Engineer: The target is a VOC domain-containing protein from Pseudomonadota: MAAKVHHVGISVPDLDRAVKFFADVFGVTSAKVESDEVRNLYLEFENFTLQITEDPGRLYGETFGRLDHIAITVDDLDTTVQRLQDHDVAMVWEKPVRVGDVRCNFTRRQGGVGVVFQLSDEHGATHPSQEFHPGMMTDLIEEP

The starting design is a 63-residue minibinder: MTEKQKELLEFFKQLLSSIKAKEKKSGADPDKIEEQLDAFYALARYHLGPNYDKFMKEIEKSQ

Computed backbone of the complex, before any changes:
């Protein structure tokens, strides 16, 4: 059984600040903007993708971020889910959700190791394609 | 709109409707509902991509 990390998702109270921090501290300037209204983007590291979502409402006035989920692509979703359930990790849906050719589910937070996993079939685990949004990045990140 | 886009739109309308229906039932688990909503929005961001803003407005309006 093979499992690959597809991406890691975090939520932060202020997306502009987070983007600048990753650029200034870690030199990560390659990003794909998914939605201007939702304030969600993907930072492309050399070896993985970091999804950052702006979610000030969930932080109840706090100025900190949190790990939201780890997305893992697996060869056999049904087997993986059974193993999770054997380890007392429940799924958010009783049956996998099928979106096009992709089957997926999410673990609940209770049980396991306290991290939400987004699980999907390898064949359908594709990152949405979108053009880089220069205005957002130019305003927040100095180009090399 | 392509046929695949129409299928995705209808899929997300039905998924959100299903979660909302469970939320209205007596004895609903609010933590599970929140977890399902989080998963719904994560899937929508991933699969709708550049069309997210346009399609999400229609999906939420249909509720």
């Amino acid at each position: 059984m093979a499992a690959k990390v597809h991406h890691v998702g975090i939520s932060v109270p202020d997306l502009d600040r987070a983007v600048k921090f990753f650029a200034d501290v870690f030199g990560v300037t390659s990003a794909k903007v998914e939605s201007d209204e939702v304030r969600n983007l993907y930072l492309e590291f050399e070896n993985f993708t970091l999804q950052i979502t702006e979610d000030p409402g969930r932080l109840y006035g706090e100025t900190f971020g949190r790990l939201d989920h780890i997305a893992i692509t697996v060869d056999d979703l049904d087997t993986t889910v059974q193993r999770l359930q054997d380890h007392d990790v429940a799924m958010v849906w009783e049956k996998p959700v099928r979106v096009g050719d992709v089957r997926c589910n999410f673990t609940r937070r209770q049980g396991g190791v306290g991290v939400v996993f987004q699980l999907s079939d390898e064949h359908g685990a594709t990152h949405p394609s979108q053009e880089f949004h220069p205005g957002m990045m130019t305003d927040l990140i100095e180009e090399p | 709109m392509t046929e695949k886009q129409k299928e995705l739109l209808e899929f997300f309308k039905q998924l959100l409707s299903s979660i909302k229906a469970k939320e209205k039932k007596s004895g609903a688990d609010p933590d599970k509902i929140e977890e399902q909503l989080d998963a719904f929005y994560a899937l929508a961001r991933y699969h709708l991509g550049p069309n997210y803003d346009k399609f999400m407005k229609e999906i939420e309006k249909s509720q």

How does it sit?

Analyst: Every structure and outcome here is a computed prediction, not an experimental measurement. The binder's second helix lies across the target's strands, with Ala39 and Leu43 against target Trp93 and Phe106, and Glu35 forming a salt bridge to target Arg108. Its first helix sets Phe11 against target Val97, Arg98 and Val99, while its third reaches target Glu37 and Val38.

Engineer: With that binder as the baseline, what about alanine 39 to glutamate and phenylalanine 40 to tyrosine?

Analyst: This mutant is expected to be a far weaker binder. It cannot be placed reliably on the target. Binder Phe40 only grazed target Trp93, whereas Ala39 nestled against target Trp93 and Phe106, so a larger, charged group at 39 is the likelier problem.

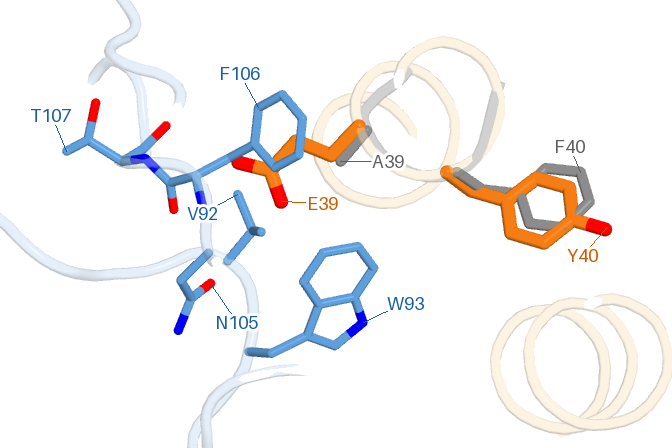
Alanine 39 to glutamate and phenylalanine 40 to tyrosine, overlaid on the baseline pose near target Trp93 and Phe106, with old side chains gray, new ones orange and target residues blue. These views use one predicted model apiece and draw its polar contacts as dashes; the description keeps to bonds found in a majority of the models.

Engineer: Phenylalanine 11 to leucine, with arginine 45 to asparagine?

Analyst: Predicted binding is about the same. Binder Leu11 keeps only target Val99, and binder Asn45 trades packing against target Val38 and Asn40 for a hydrogen bond to Asn40. The pose shifts, but the smaller side chains seem tolerated.

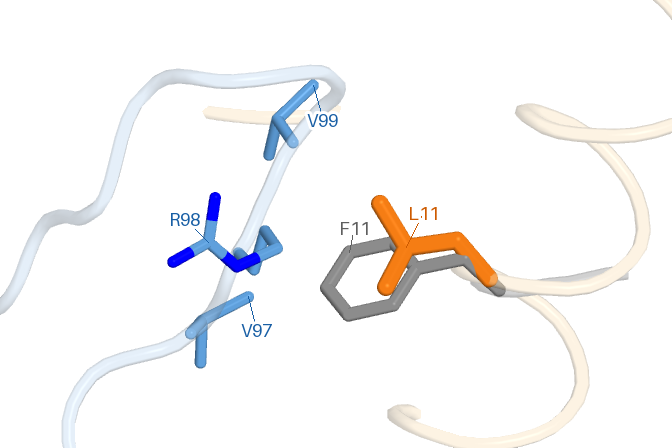
Phenylalanine 11 to leucine, beside target Val97, Arg98 and Val99.

Engineer: Glutamine 36 to proline and alanine 42 to isoleucine?

Analyst: A much weaker binder is expected, with no dependable pose. Binder Gln36 hydrogen-bonded to the backbone of target Val92, and binder Ala42 touched target Phe106. Proline cannot make that bond and may kink the helix, though isoleucine could also contribute.

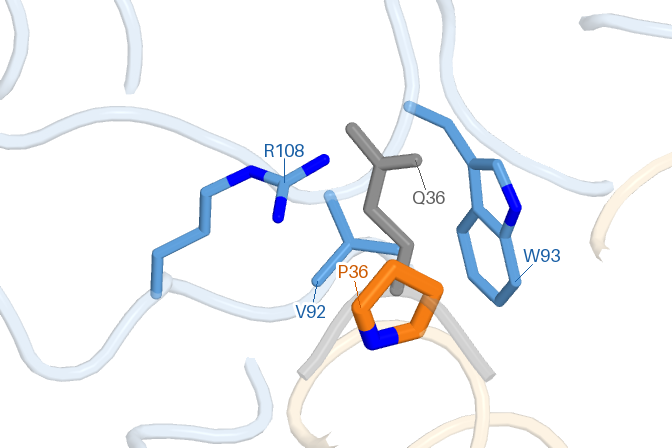
Glutamine 36 to proline, near target Val92, Trp93 and Arg108.

Engineer: Alanine 39 to glycine, plus tyrosine 52 to tryptophan?

Analyst: The mutant is expected to match the baseline, roughly. In a shifted pose, binder Gly39 just brushes target Trp93 and Phe106, while binder Trp52 rests on target Val38 as tyrosine did. Position 39 apparently tolerates shrinking.

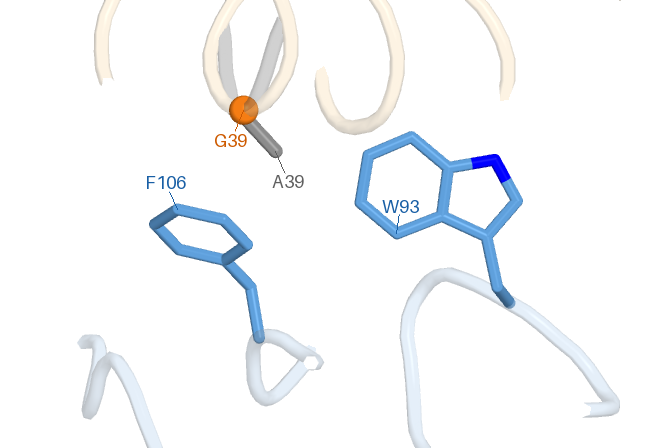
Alanine 39 to glycine by target Trp93 and Phe106, with the old binder overlaid on the new pose.

Engineer: And glutamate 34 to alanine with tyrosine 52 to tryptophan?

Analyst: Expected binding hardly moves. Binder Trp52 again meets target Val38. Binder position 34 loses its salt bridge to target Arg58, perhaps offset by a new one between binder Glu35 and target Arg109.

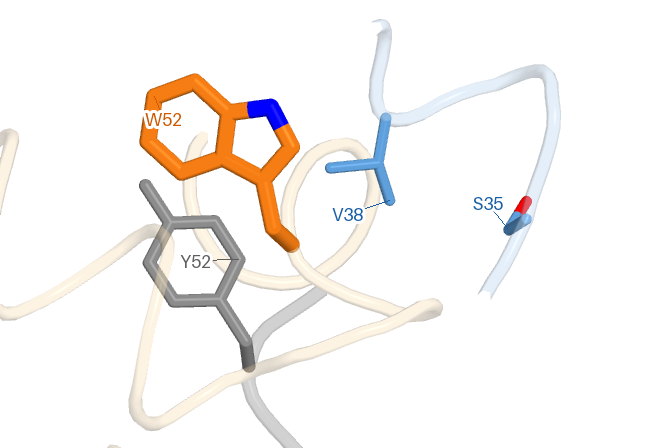
Tyrosine 52 to tryptophan, near target Ser35 and Val38.

Engineer: Alanine 39 to tyrosine and histidine 47 to methionine?

Analyst: This is expected to be a far weaker binder, and its placement is uncertain. Binder His47 had touched target Val99, so its replacement may matter, but tyrosine probably cannot fit where alanine met target Trp93 and Phe106.

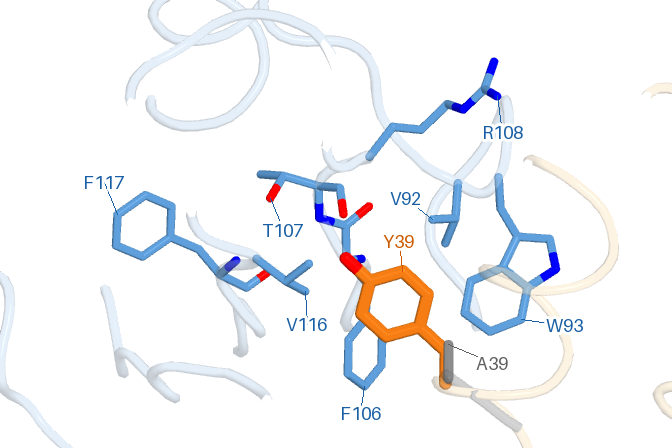
Alanine 39 to tyrosine, overlaid on the baseline pose near target Trp93, Phe106 and Val116.

Engineer: Phenylalanine 11 to glutamine, with alanine 39 to lysine?

Analyst: The prediction is a much weaker binder, lacking a trustworthy pose. Both substitutions put polar groups where the binder met hydrophobic surface: target Val97 and Val99 for the first, target Trp93 and Phe106 for the second. Either could be responsible.

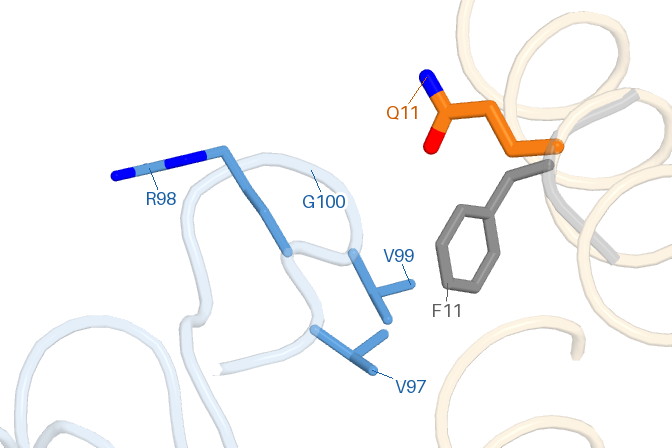
Phenylalanine 11 to glutamine, overlaid on the baseline pose near target Val97, Arg98 and Val99.

Engineer: Aspartate 38 to valine and leucine 43 to alanine?

Analyst: Far weaker binding is expected, and no convincing arrangement emerges. Valine cannot replace binder Asp38's salt bridge to target Arg58, and alanine is probably too short to fill leucine's place against target Trp93, Cys104 and Phe106.

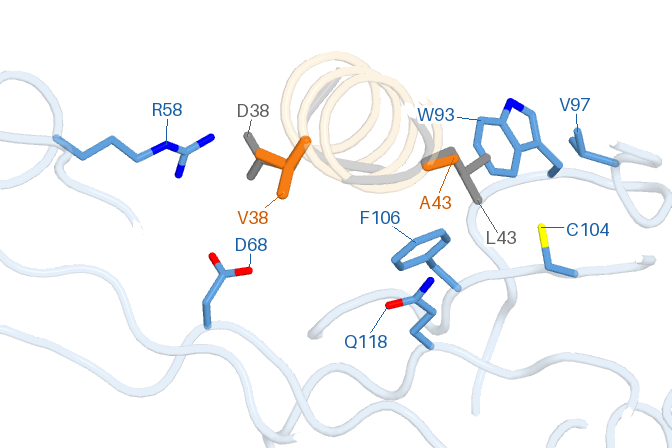
Leucine 43 to alanine and aspartate 38 to valine, overlaid on the baseline pose near target Arg58, Trp93 and Phe106.

Engineer: What about phenylalanine 40 to valine and leucine 43 to serine?

Analyst: It too is expected to be a far weaker binder, with no reliable placement. Binder Phe40 scarcely reached the target, so suspicion again falls on losing Leu43's hydrophobic packing, although neither mutant isolates it.

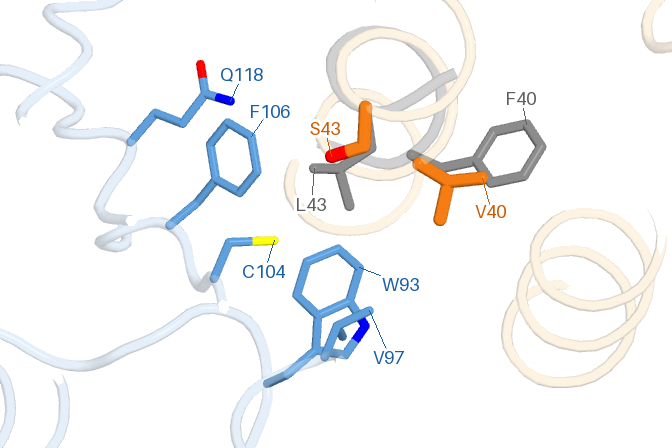
Leucine 43 to serine and phenylalanine 40 to valine, overlaid on the baseline pose near target Trp93, Cys104 and Phe106.

Engineer: Lysine 32 to leucine, with histidine 47 to phenylalanine?

Analyst: This mutant is expected to be a stronger binder, and both substitutions enter the baseline. Binder Leu32 gives up a salt bridge to target Glu94 but lies against target Val92 as well as Arg108. Binder Phe47 keeps target Val99 and adds Cys104 as the pose shifts. Both plausibly cover hydrophobic surface better.

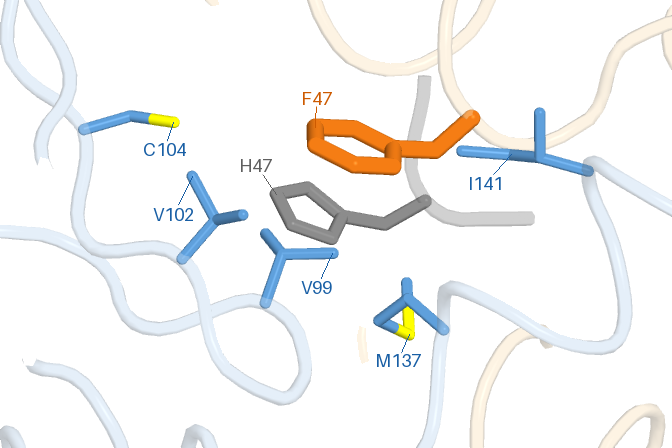
Histidine 47 to phenylalanine, near target Val99, Val102 and Cys104.

Engineer: Glutamate 35 to phenylalanine and aspartate 53 to glycine?

Analyst: Against the new baseline, a far weaker binder is expected. Binder Phe35 gains packing on target Val92 and Val116 but loses the salt bridge to target Arg108 and the hydrogen bond to Arg109's backbone. Binder Gly53 loses hydrogen bonds to target Ser35 and Glu37. The pose moves, and binder Glu34 and Asp38 lose salt bridges to target Arg109. Added packing apparently cannot replace this polar network.

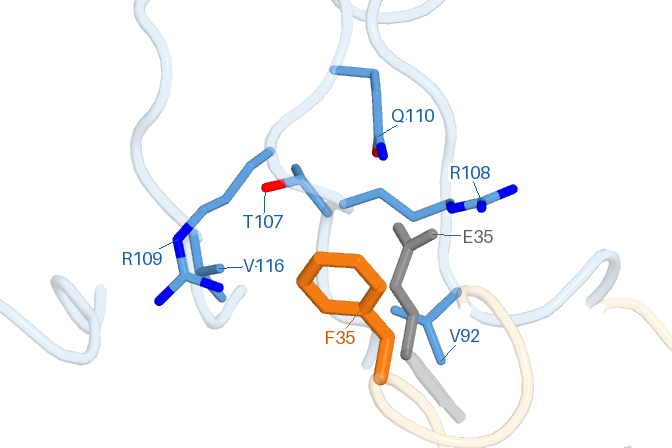
Glutamate 35 to phenylalanine, among target Val92, Arg108, Arg109 and Val116.

Engineer: Lysine 4 to glutamine, plus aspartate 53 to arginine?

Analyst: No real change in binding is predicted. Binder Lys4 only skimmed target Met136, and glutamine makes no lasting contact. Binder Arg53 removes a like-charge pairing with target Glu37 but loses the hydrogen bond to target Ser35, possibly an even trade.

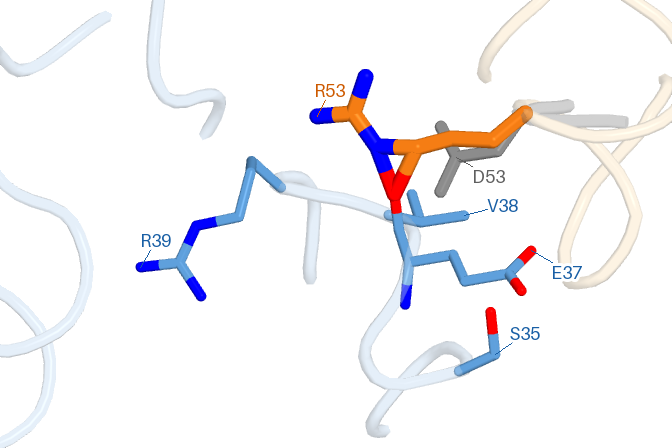
Aspartate 53 to arginine, near target Ser35, Glu37 and Val38.

Engineer: Aspartate 53 to serine and phenylalanine 55 to methionine?

Analyst: A comparable binder is expected, so the baseline stands. Binder Ser53 still hydrogen-bonds to target Glu37, while binder Met55 loses phenylalanine's contact with target Leu140. This tolerance at 53 suggests that binder Glu35 was the costlier loss earlier, though glycine might also have loosened the third helix.

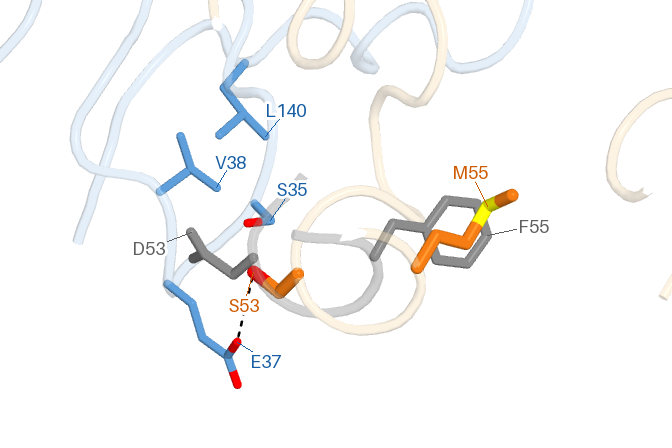
Aspartate 53 to serine and phenylalanine 55 to methionine, with target Ser35, Glu37 and Leu140.

Engineer: Alanine 42 to arginine, with tyrosine 46 to glutamate?

Analyst: This is expected to be a far stronger binder, and it becomes the baseline. Binder Arg42 keeps target Phe106, reaches His69 and forms a salt bridge with Asp68, despite target Arg109's positive charge nearby. Binder Glu46 exchanges tyrosine's contacts with target His6, His7 and Tyr42 for a hydrogen bond to target Gln118. The pair seems to suit this polar patch, but their shares cannot be separated.

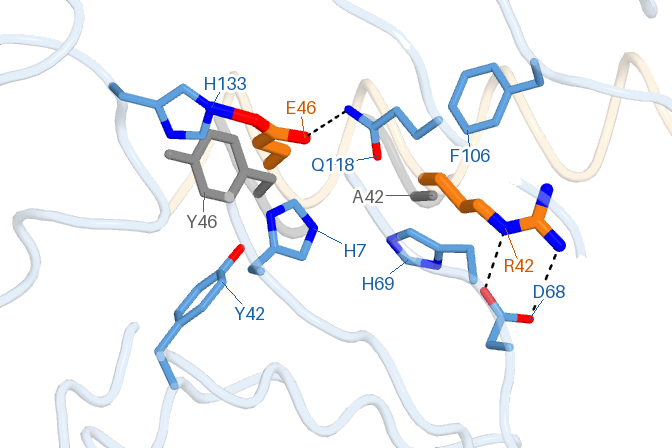
Tyrosine 46 to glutamate and alanine 42 to arginine, near target Asp68, His69, Phe106 and Gln118.

Engineer: Arginine 45 to serine and glutamate 46 to leucine?

Analyst: A weaker binder is expected. Binder Ser45 replaces packing against target Asn40 and Thr53 with hydrogen bonds to Asn40 and Gln51. Binder Leu46 touches target His7 and Phe132 but cannot hydrogen-bond to Gln118. Either loss may outweigh the new contacts.

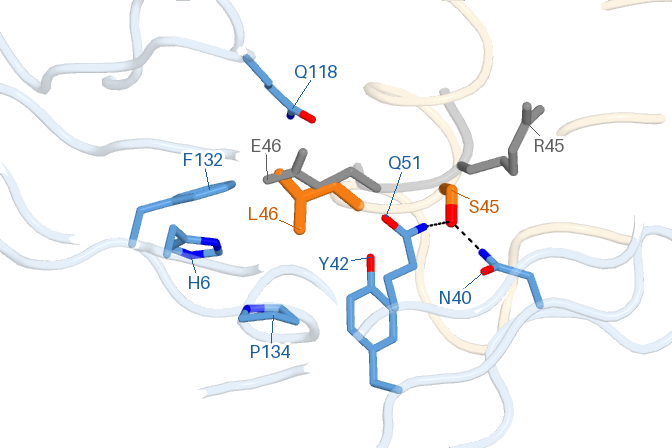
Glutamate 46 to leucine and arginine 45 to serine, near target Asn40, Gln51, Gln118 and Phe132.

Engineer: Lysine 4 to arginine, with arginine 42 to tryptophan?

Analyst: That mutant is expected to be a weaker binder. Binder Arg4 gains a contact with target Phe132. Binder Trp42 lies against target Asp68, His69 and Phe106 without the salt bridge, suggesting that charge matters there beyond bulk.

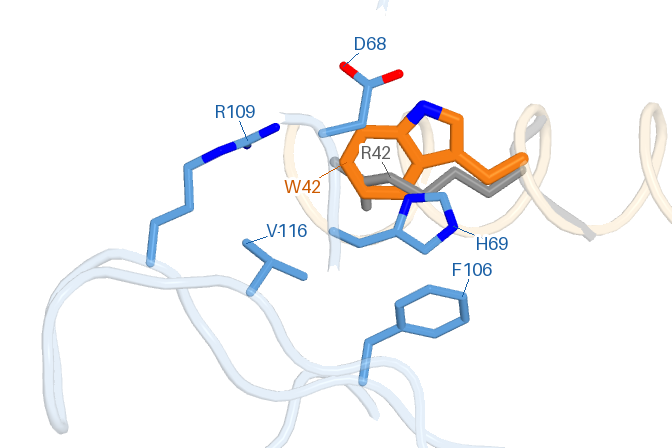
Arginine 42 to tryptophan, beside target Asp68, His69 and Phe106.

Engineer: Which design comes out best?

Analyst: The one carrying lysine 32 to leucine, alanine 42 to arginine, tyrosine 46 to glutamate and histidine 47 to phenylalanine. Its interface is confidently modelled, and it is expected to be a far stronger binder than the start: MTEKQKELLEFFKQLLSSIKAKEKKSGADPDLIEEQLDAFYRLAREFLGPNYDKFMKEIEKSQ

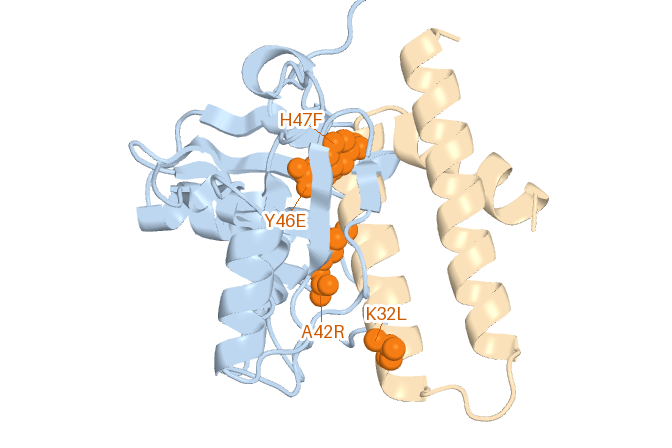
The final complex, with the target pale blue, the binder pale orange and side chains differing from the start as orange spheres.

Engineer: What does this target want from a binder?

Analyst: The predictions favor a second helix with a small residue at 39 and leucine at 43 against target Trp93 and Phe106, flanked by hydrophobic side chains at 32 and 47. They also favor matched polar partners: binder Glu35 for target Arg108, binder Arg42 for target Asp68, and binder Glu46 for target Gln118. Binder positions 4, 52 and 53 look more forgiving. Although the evidence comes from paired substitutions, it argues against bulk or charge at 39, small residues at 43, proline at 36, and hydrophobic replacements for those polar partners.